Minibinder substitutions against a Knr4/Smi1-like domain-containing protein from Bacillales

Target sequence: MSLEKLKTILPVPAKTFGAGDIFQWKEAEKELGSKFPSDYKEFISTYGAGGVGGFLWIYSPFTCDENLNFFIRSKEENDAYFTSKQEFPEDFPRSLFPEENGLLPFAGTDNGDVLNWITSNDPENWSILVYDGRSGVSYEYKCSLVEFLYGVFSGNITCHLFPDDLLDIELEYIV

Starting binder sequence: PSRRFRLQAAIGRIYRFVVPIEFLIRKFIERLEKGPMSPRERRLYKIAKRLLEIVEAIAKFLRSRLRRLRRRRR

A model of the two together, with the target as the first chain:
Amino acid sequence: MSLEKLKTILPVPAKTFGAGDIFQWKEAEKELGSKFPSDYKEFISTYGAGGVGGFLWIYSPFTCDENLNFFIRSKEENDAYFTSKQEFPEDFPRSLFPEENGLLPFAGTDNGDVLNWITSNDPENWSILVYDGRSGVSYEYKCSLVEFLYGVFSGNITCHLFPDDLLDIELEYIV
Amino acid sequence: PSRRFRLQAAIGRIYRFVVPIEFLIRKFIERLEKGPMSPRERRLYKIAKRLLEIVEAIAKFLRSRLRRLRRRRR
Repeated sequence: MSLEKLKTILPVPAKTFGAGDIFQWKEAEKELGSKFPSDYKEFISTYGAGGVGGFLWIYSPFTCDENLNFFIRSKEENDAYFTSKQEFPEDFPRSLFPEENGLLPFAGTDNGDVLNWITSNDPENWSILVYDGRSGVSYEYKCSLVEFLYGVFSGNITCHLFPDDLLDIELEYIV
Repeated sequence: PSRRFRLQAAIGRIYRFVVPIEFLIRKFIERLEKGPMSPRERRLYKIAKRLLEIVEAIAKFLRSRLRRLRRRRR
């Protein structure tokens, strides 16, 4: 799925924050200890940090806003998952990045969902797990970030956790 | 970015922190309800039920604010 398909339903904002440059991406991957998926890098380089429909907030490594910084938010969310697992392991069964098949948070919603990659050796094969913090239920999507965004917001993929009214409006990336 | 954007992002972050706490309190209450409770466990149960009420109210407030902030952009 190309970013050009996503642009047909999600206009690029006039001004972006936290898009990054090639040197910043190299530093971010060094800090992560892994490459990011190429489509995530393209997405952030084009859109920056922001909110799809003002609902689904995509984190960037390059924003100064702690509420949307990838490294701050992903660590917070995985630390919370880890702590919960210590007390309720049956309810929190997943491994956490950089463990094999570990979760790596990259986005969150205004309904309390956390979107994660399910990581593996090849970032181009990372899939998505949407974790509902309200119920503890999760849903897996064997697709990339751009495929997920296009599929969900074009109506081709159903994510029951997202409000139906997001499909009834012209979509905007809020920055 | 606008003040409203930053406020929405901040409230969203707080909400995503509060919701798992609410979930965990419910799981703790469920664990205690499965069997007989010691006097100490009975005390913890009463505290947890009270805490759940407070956390539920906070979560409902934050969710309401987030929905209002999203709708006002239209």

Every structure and binding effect described here was a computational prediction, not a measurement.

Trial 1. Per the model, Leu44Gln probably did not alter affinity for the target. Neither side chain at this position in the binder's second helix made steady contact with the target, which likely explains the indifference. The starting sequence remained the best design so far.

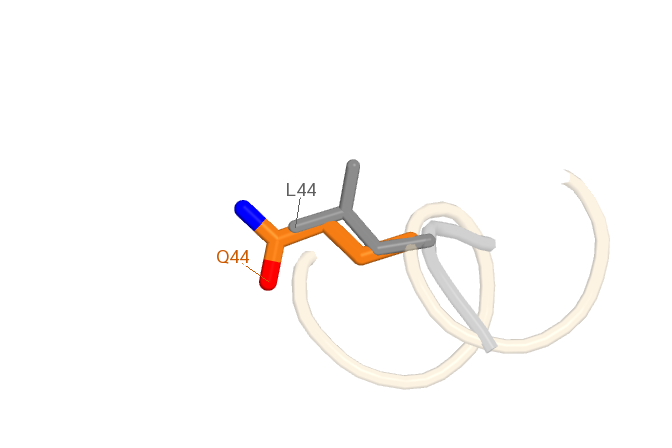
Leu44Gln, with the old side chain gray and the new one orange; target residues, blue in close-ups, are too distant to appear. The close-ups each come from a single predicted structure, whose polar contacts are dashed; a bond that most other predictions lack is treated as absent in the text.

Trial 2. Arg63Pro was read as a large probable loss in affinity and was dropped. It removed a positive charge near the target's Arg134, leaving a proline that only grazed target Asn111, and binder Gln8 lost its hydrogen bond to target Asp110. Proline lacks a backbone NH and may have distorted the second helix, outweighing any relief of repulsion.

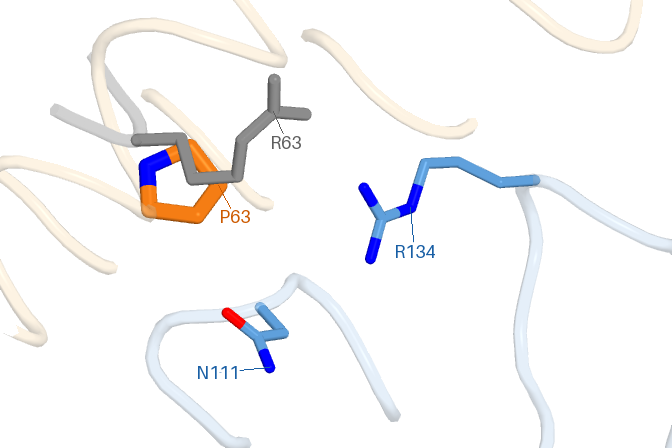
Arg63Pro with target Asn111 and Arg134.

Trial 3. Our calculations indicated that Val19Thr with Phe23Met disfavored complex formation, so neither was kept. In the first helix, Thr19 still touched the target's Arg134 but lost Gly133, while Met23 held target Phe92 and Ser135 and traded Gly136 for Arg134. This patch may prefer a nonpolar branch and a flat ring, though the two effects could not be separated.

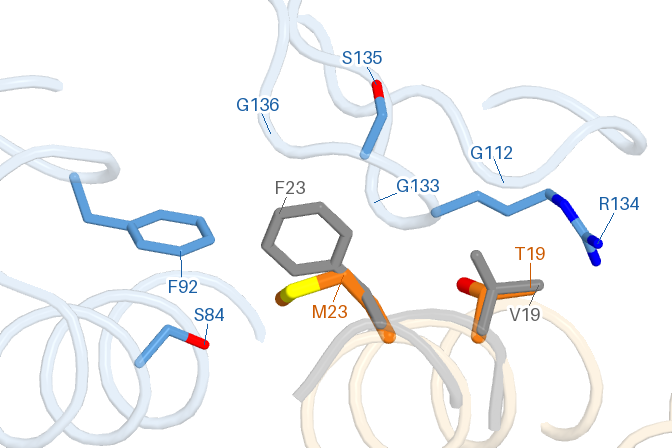
Val19Thr and Phe23Met with target Phe92 and Gly133 through Gly136.

Trial 4. Arg16Glu, Arg31Gly and Arg71Trp yielded a binder predicted to grip far less firmly, and it was discarded. No reliable bound arrangement emerged. Binder Arg16 and Arg31 had formed salt bridges with the target's Glu77 and Glu87, whereas Arg71 had only brushed target Asp165. Reversing one paired charge and removing the other plausibly did the damage.

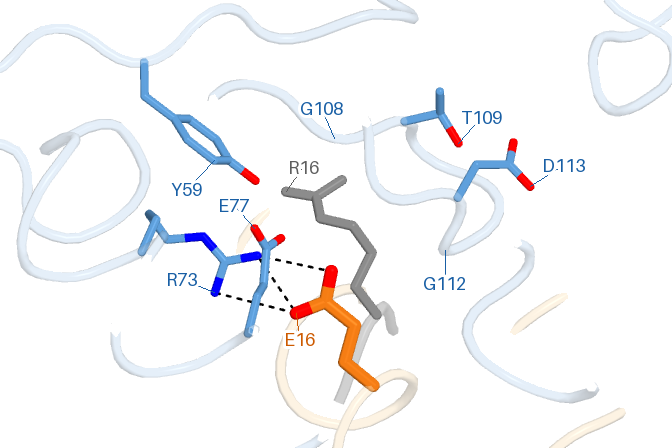
Arg16Glu with target Arg73, Glu77, Gly108 and Gly112.

Trial 5. For Ala9Thr, the model expected binding to rise, and this became the best design so far. Alanine, early in the first helix, had reached only the target's Leu68; threonine also lay against target Trp57 and Asn67. The small branched side chain probably filled space that alanine had left empty.

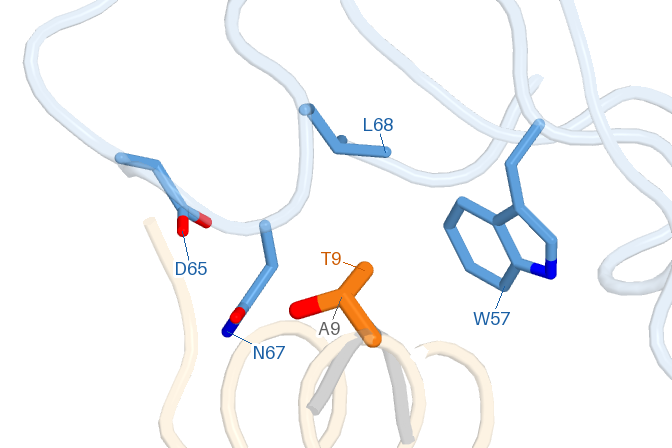
Ala9Thr with target Trp57, Asn67 and Leu68.

Trial 6. The affinity prediction for Arg16Lys, Arg63Lys and Arg74Lys was a decline from the best design so far, and all were dropped. Lys16 lost the salt bridge to target Glu77 and the hydrogen bond to the backbone of target Thr109. Lys63 gave up a hydrogen bond to target Asn111, and Lys74 left target Ile169. With charge unchanged, arginine's reach and broad hydrogen-bonding tip presumably mattered at one or more positions.

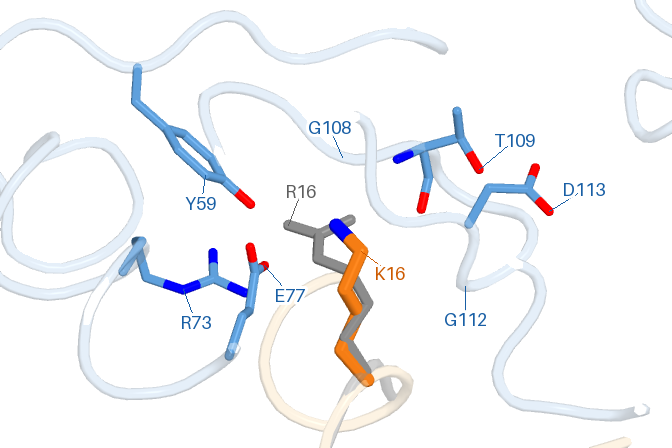
Arg16Lys with target Arg73, Glu77 and Thr109.

Trial 7. Per the model, Thr9Ser probably lowered affinity, so threonine stayed. Serine touched only the target's Leu68, as alanine had, and lost target Trp57 and Asn67. Because it kept the hydroxyl, the comparison suggested that threonine's methyl group was important to the fit.

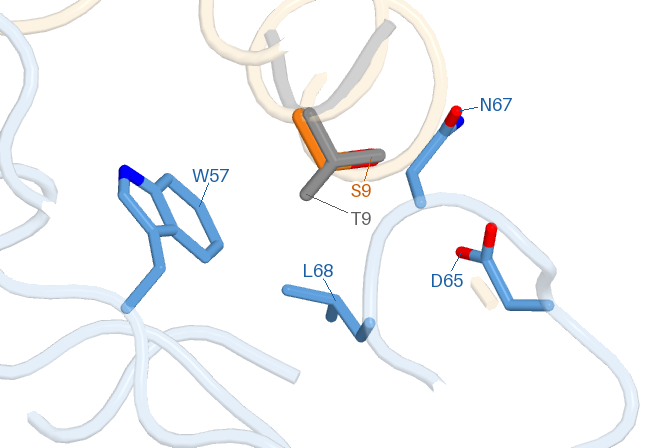
Thr9Ser with target Trp57, Asn67 and Leu68.

Trial 8. Gln8His with Phe28Ser was read as a probable gain in affinity, and both were carried forward. Like glutamine, His8 rested on the target's Trp57 and hydrogen-bonded to its Asp110 and Gly54 backbone. Binder position 28 only skimmed target Phe88 before and after, and binder Arg63 lost its bond to target Asn111. The contacts did not explain the gain.

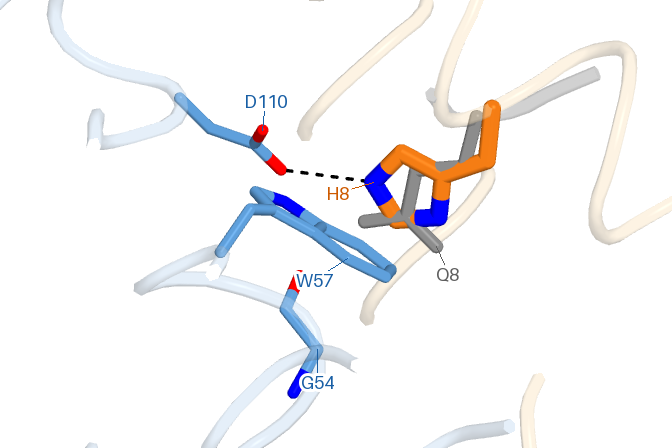
Gln8His with target Gly54, Trp57 and Asp110.

Trial 9. Our calculations indicated that Val19Tyr with Leu66Lys strongly disfavored complex formation, and the pair was rejected. Tyr19 exchanged target Gly133 for Gly112, and Lys66, in the second helix, added a salt bridge to target Asp110. However, the binder shifted, separating its Thr9 from target Trp57 and Asn67 and its His8 from Asp110. Tyrosine may have been too bulky for valine's place.

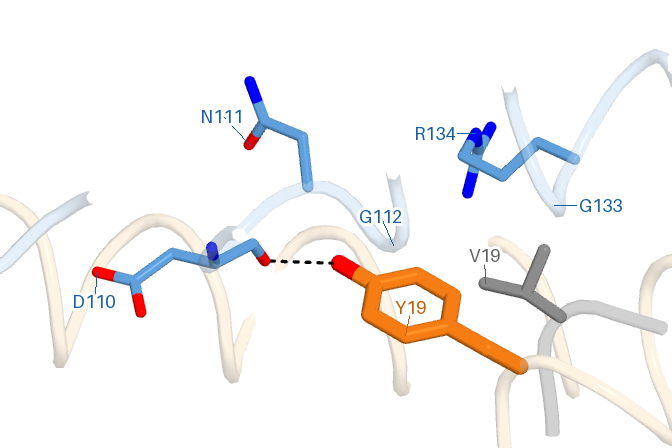
Val19Tyr with target Gly112, Gly133 and Arg134.

Trial 10. Phe17Lys with Arg63His yielded a binder predicted to grip about as firmly as the best design so far, which was retained. Lys17 formed a salt bridge with target Glu76 where phenylalanine had made no lasting contact. His63 hydrogen-bonded to target Asn111 and removed the like charge near target Arg134. Both looked favorable, but exposed polar contacts compete with water and may have added little.

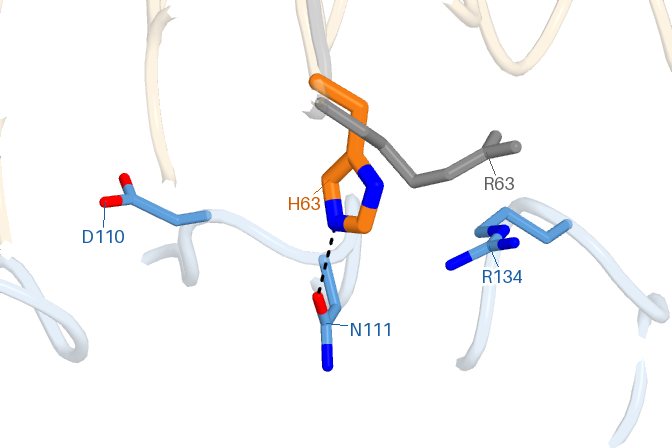
Arg63His with target Asp110, Asn111 and Arg134.

Trial 11. For Arg13Gln with Leu66Phe, the model expected binding to fall sharply, and neither was adopted. Binder Arg13 had formed salt bridges with the target's Glu66 and Glu76 and a hydrogen bond with its Asn67; glutamine scarcely reached Glu66 and Asn67. Phe66 lay against target Asp110 as leucine had. The binder moved, and losing the arginine's network seemed the likelier cause.

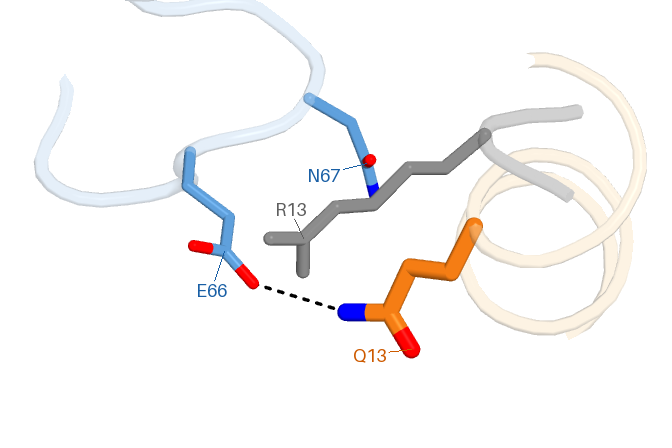
Arg13Gln with target Glu66 and Asn67, the old binder laid onto the new pose.

Trial 12. The affinity prediction for Tyr15Trp with Leu24Lys was a steep decline, so both were discarded. Trp15 stayed against the target's Asn111 and Gly112 and hydrogen-bonded to its Asp110 backbone. Lys24 left target Ser84 and paired with target Glu87, while still touching target Phe88. The binder shifted and its Thr9 again lost contacts, perhaps because of the larger ring or the charge beside an aromatic patch.

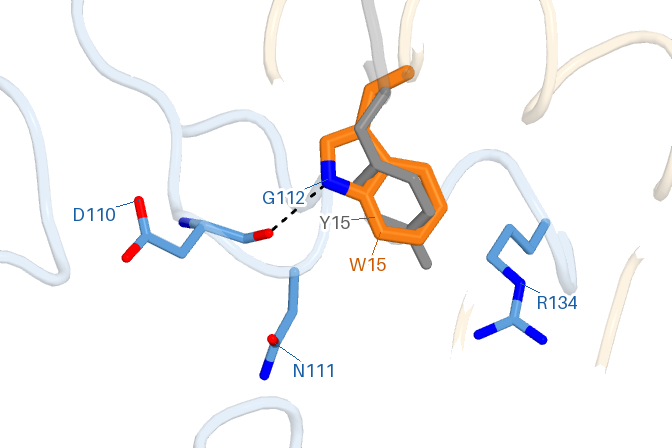
Tyr15Trp with target Asp110, Asn111 and Gly112.

Trial 13. Per the model, Tyr15Leu with Lys27Tyr probably lowered affinity greatly, and the pair was dropped. Binder Tyr15 had covered the target's loop from Asp110 to Gly112, but leucine only grazed Asp110. Tyr27 kept target Phe88 yet lost the salt bridge to target Asp91. The binder slipped here too, plausibly because two holds along its first helix had weakened together.

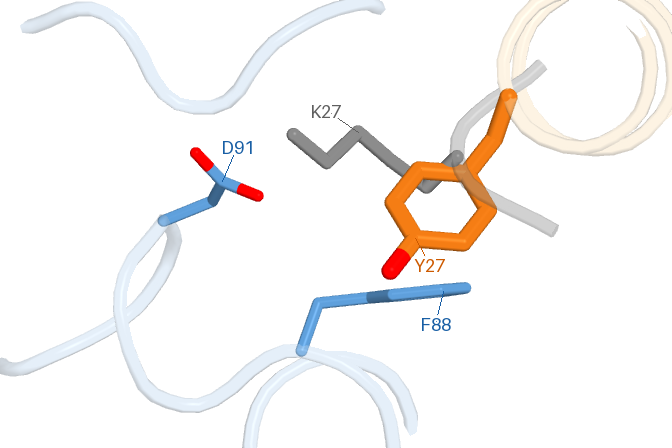
Lys27Tyr with target Phe88 and Asp91.

Trial 14. Phe5Thr, Pro20Gln and Arg40Lys were read as a probable gain in affinity, giving a new best design so far. Thr5 gave up the target's Leu68 and Ile174, kept its Trp57 and Val175, and hydrogen-bonded to the Val175 backbone. Gln20 hydrogen-bonded to target Ser84, whereas proline had only brushed target Ala80. Binder position 40 stayed clear of the target. The new bonds and a first helix freed of its internal proline could each have helped.

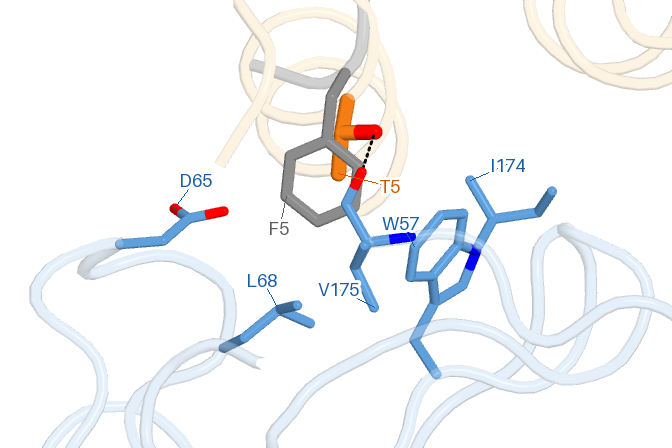
Phe5Thr with target Trp57, Leu68, Ile174 and Val175.

Trial 15. Our calculations indicated that Arg6Asp was roughly neutral toward complex formation, and it was not kept. Arginine had made only glancing contact with the target's Asp65 and Asn67. Aspartate placed a like charge near Asp65, probably tolerated because this position lay at the edge of the interface.

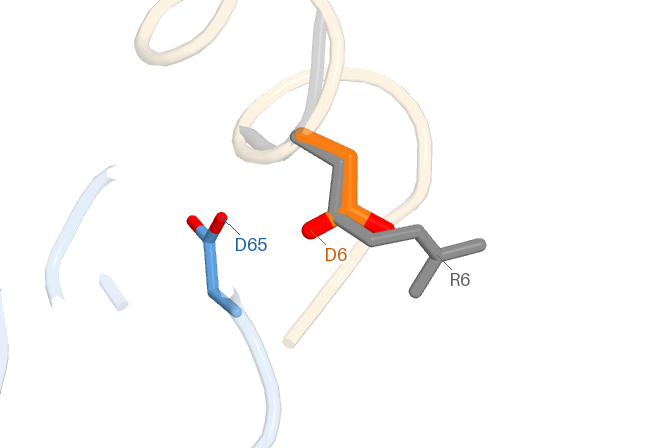
Arg6Asp with target Asp65.

Trial 16. Thr5Trp, His8Lys and Thr9Leu yielded a binder predicted to grip less firmly, so none was carried forward. Trp5 touched the target's Gly54, Trp57 and Ile174 but lost the Val175 hydrogen bond. Lys8 formed a salt bridge with target Asp110 and left Trp57. Leu9 preserved threonine's packing without its hydrogen bonds to target Asp65 and Asn67. Extra bulk and charge apparently did not make up for the lost contacts.

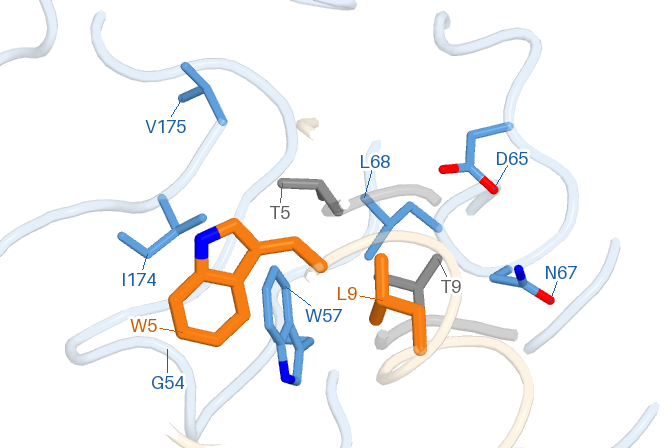
Thr5Trp and Thr9Leu with target Trp57, Asp65, Asn67 and Val175.

Trial 17. For Arg16Tyr with Arg31Lys, the model expected binding to hold, and the best design so far was left unchanged. Tyr16 stayed against the target's Glu77 and Val114, replacing the salt bridge with a hydrogen bond to the Glu77 backbone. Lys31 only skimmed target Glu87 and Phe88, losing arginine's salt bridge and hydrogen bond. Neither salt bridge therefore seemed indispensable here, although tyrosine may have offset a loss.

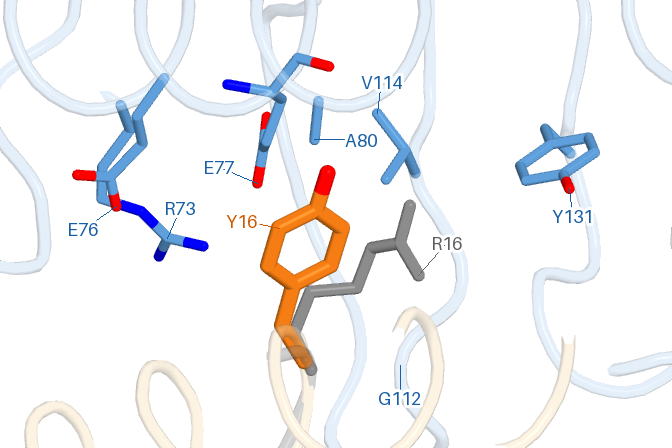
Arg16Tyr with target Glu77, Gly112 and Val114.

The best design overall came from trial 14 and carried Phe5Thr, Gln8His, Ala9Thr, Pro20Gln, Phe28Ser and Arg40Lys. It was predicted to bind far better than the starting design, with a confidently modelled interface.

Final binder sequence: PSRRTRLHTAIGRIYRFVVQIEFLIRKSIERLEKGPMSPKERRLYKIAKRLLEIVEAIAKFLRSRLRRLRRRRR

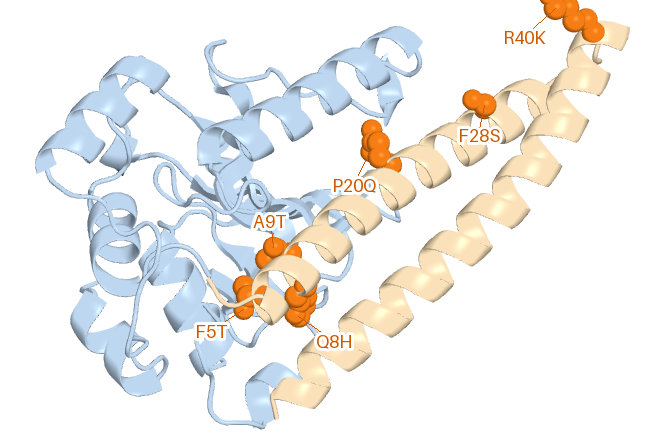
The final complex, with the target pale blue, the binder pale orange and side chains that differ from the start as orange spheres.

The predictions favored a binder whose first helix carried most of the interface. Around the target's Trp57, they favored compact hydrogen-bonding side chains at binder positions 5, 8 and 9, with threonine at 9 the only gain shown by a single substitution. Further along, they favored keeping binder Arg13 by target Asn67 and Glu76, Tyr15 on the target's Asp110 loop, a long side chain such as arginine or tyrosine at 16 against target Glu77, and Gln20 at target Ser84. Nonpolar Val19, Phe23 and Leu24 suited the surface around the target's Gly133, Phe92 and Phe88, flanked by binder Lys27 paired with target Asp91. In the second helix, Leu66 rested on target Asp110 and Arg70, never varied, paired with target Asp165.

The predictions argued against serine at binder position 9 and proline at 63. Less certainly, since these came in combinations, they argued against an acid at 16, larger rings at 15 or 19, and lysine at 24 or 66. A new salt bridge did not by itself signal better predicted binding, and every design that shifted and pulled Thr9 away from the target's Trp57 fared much worse.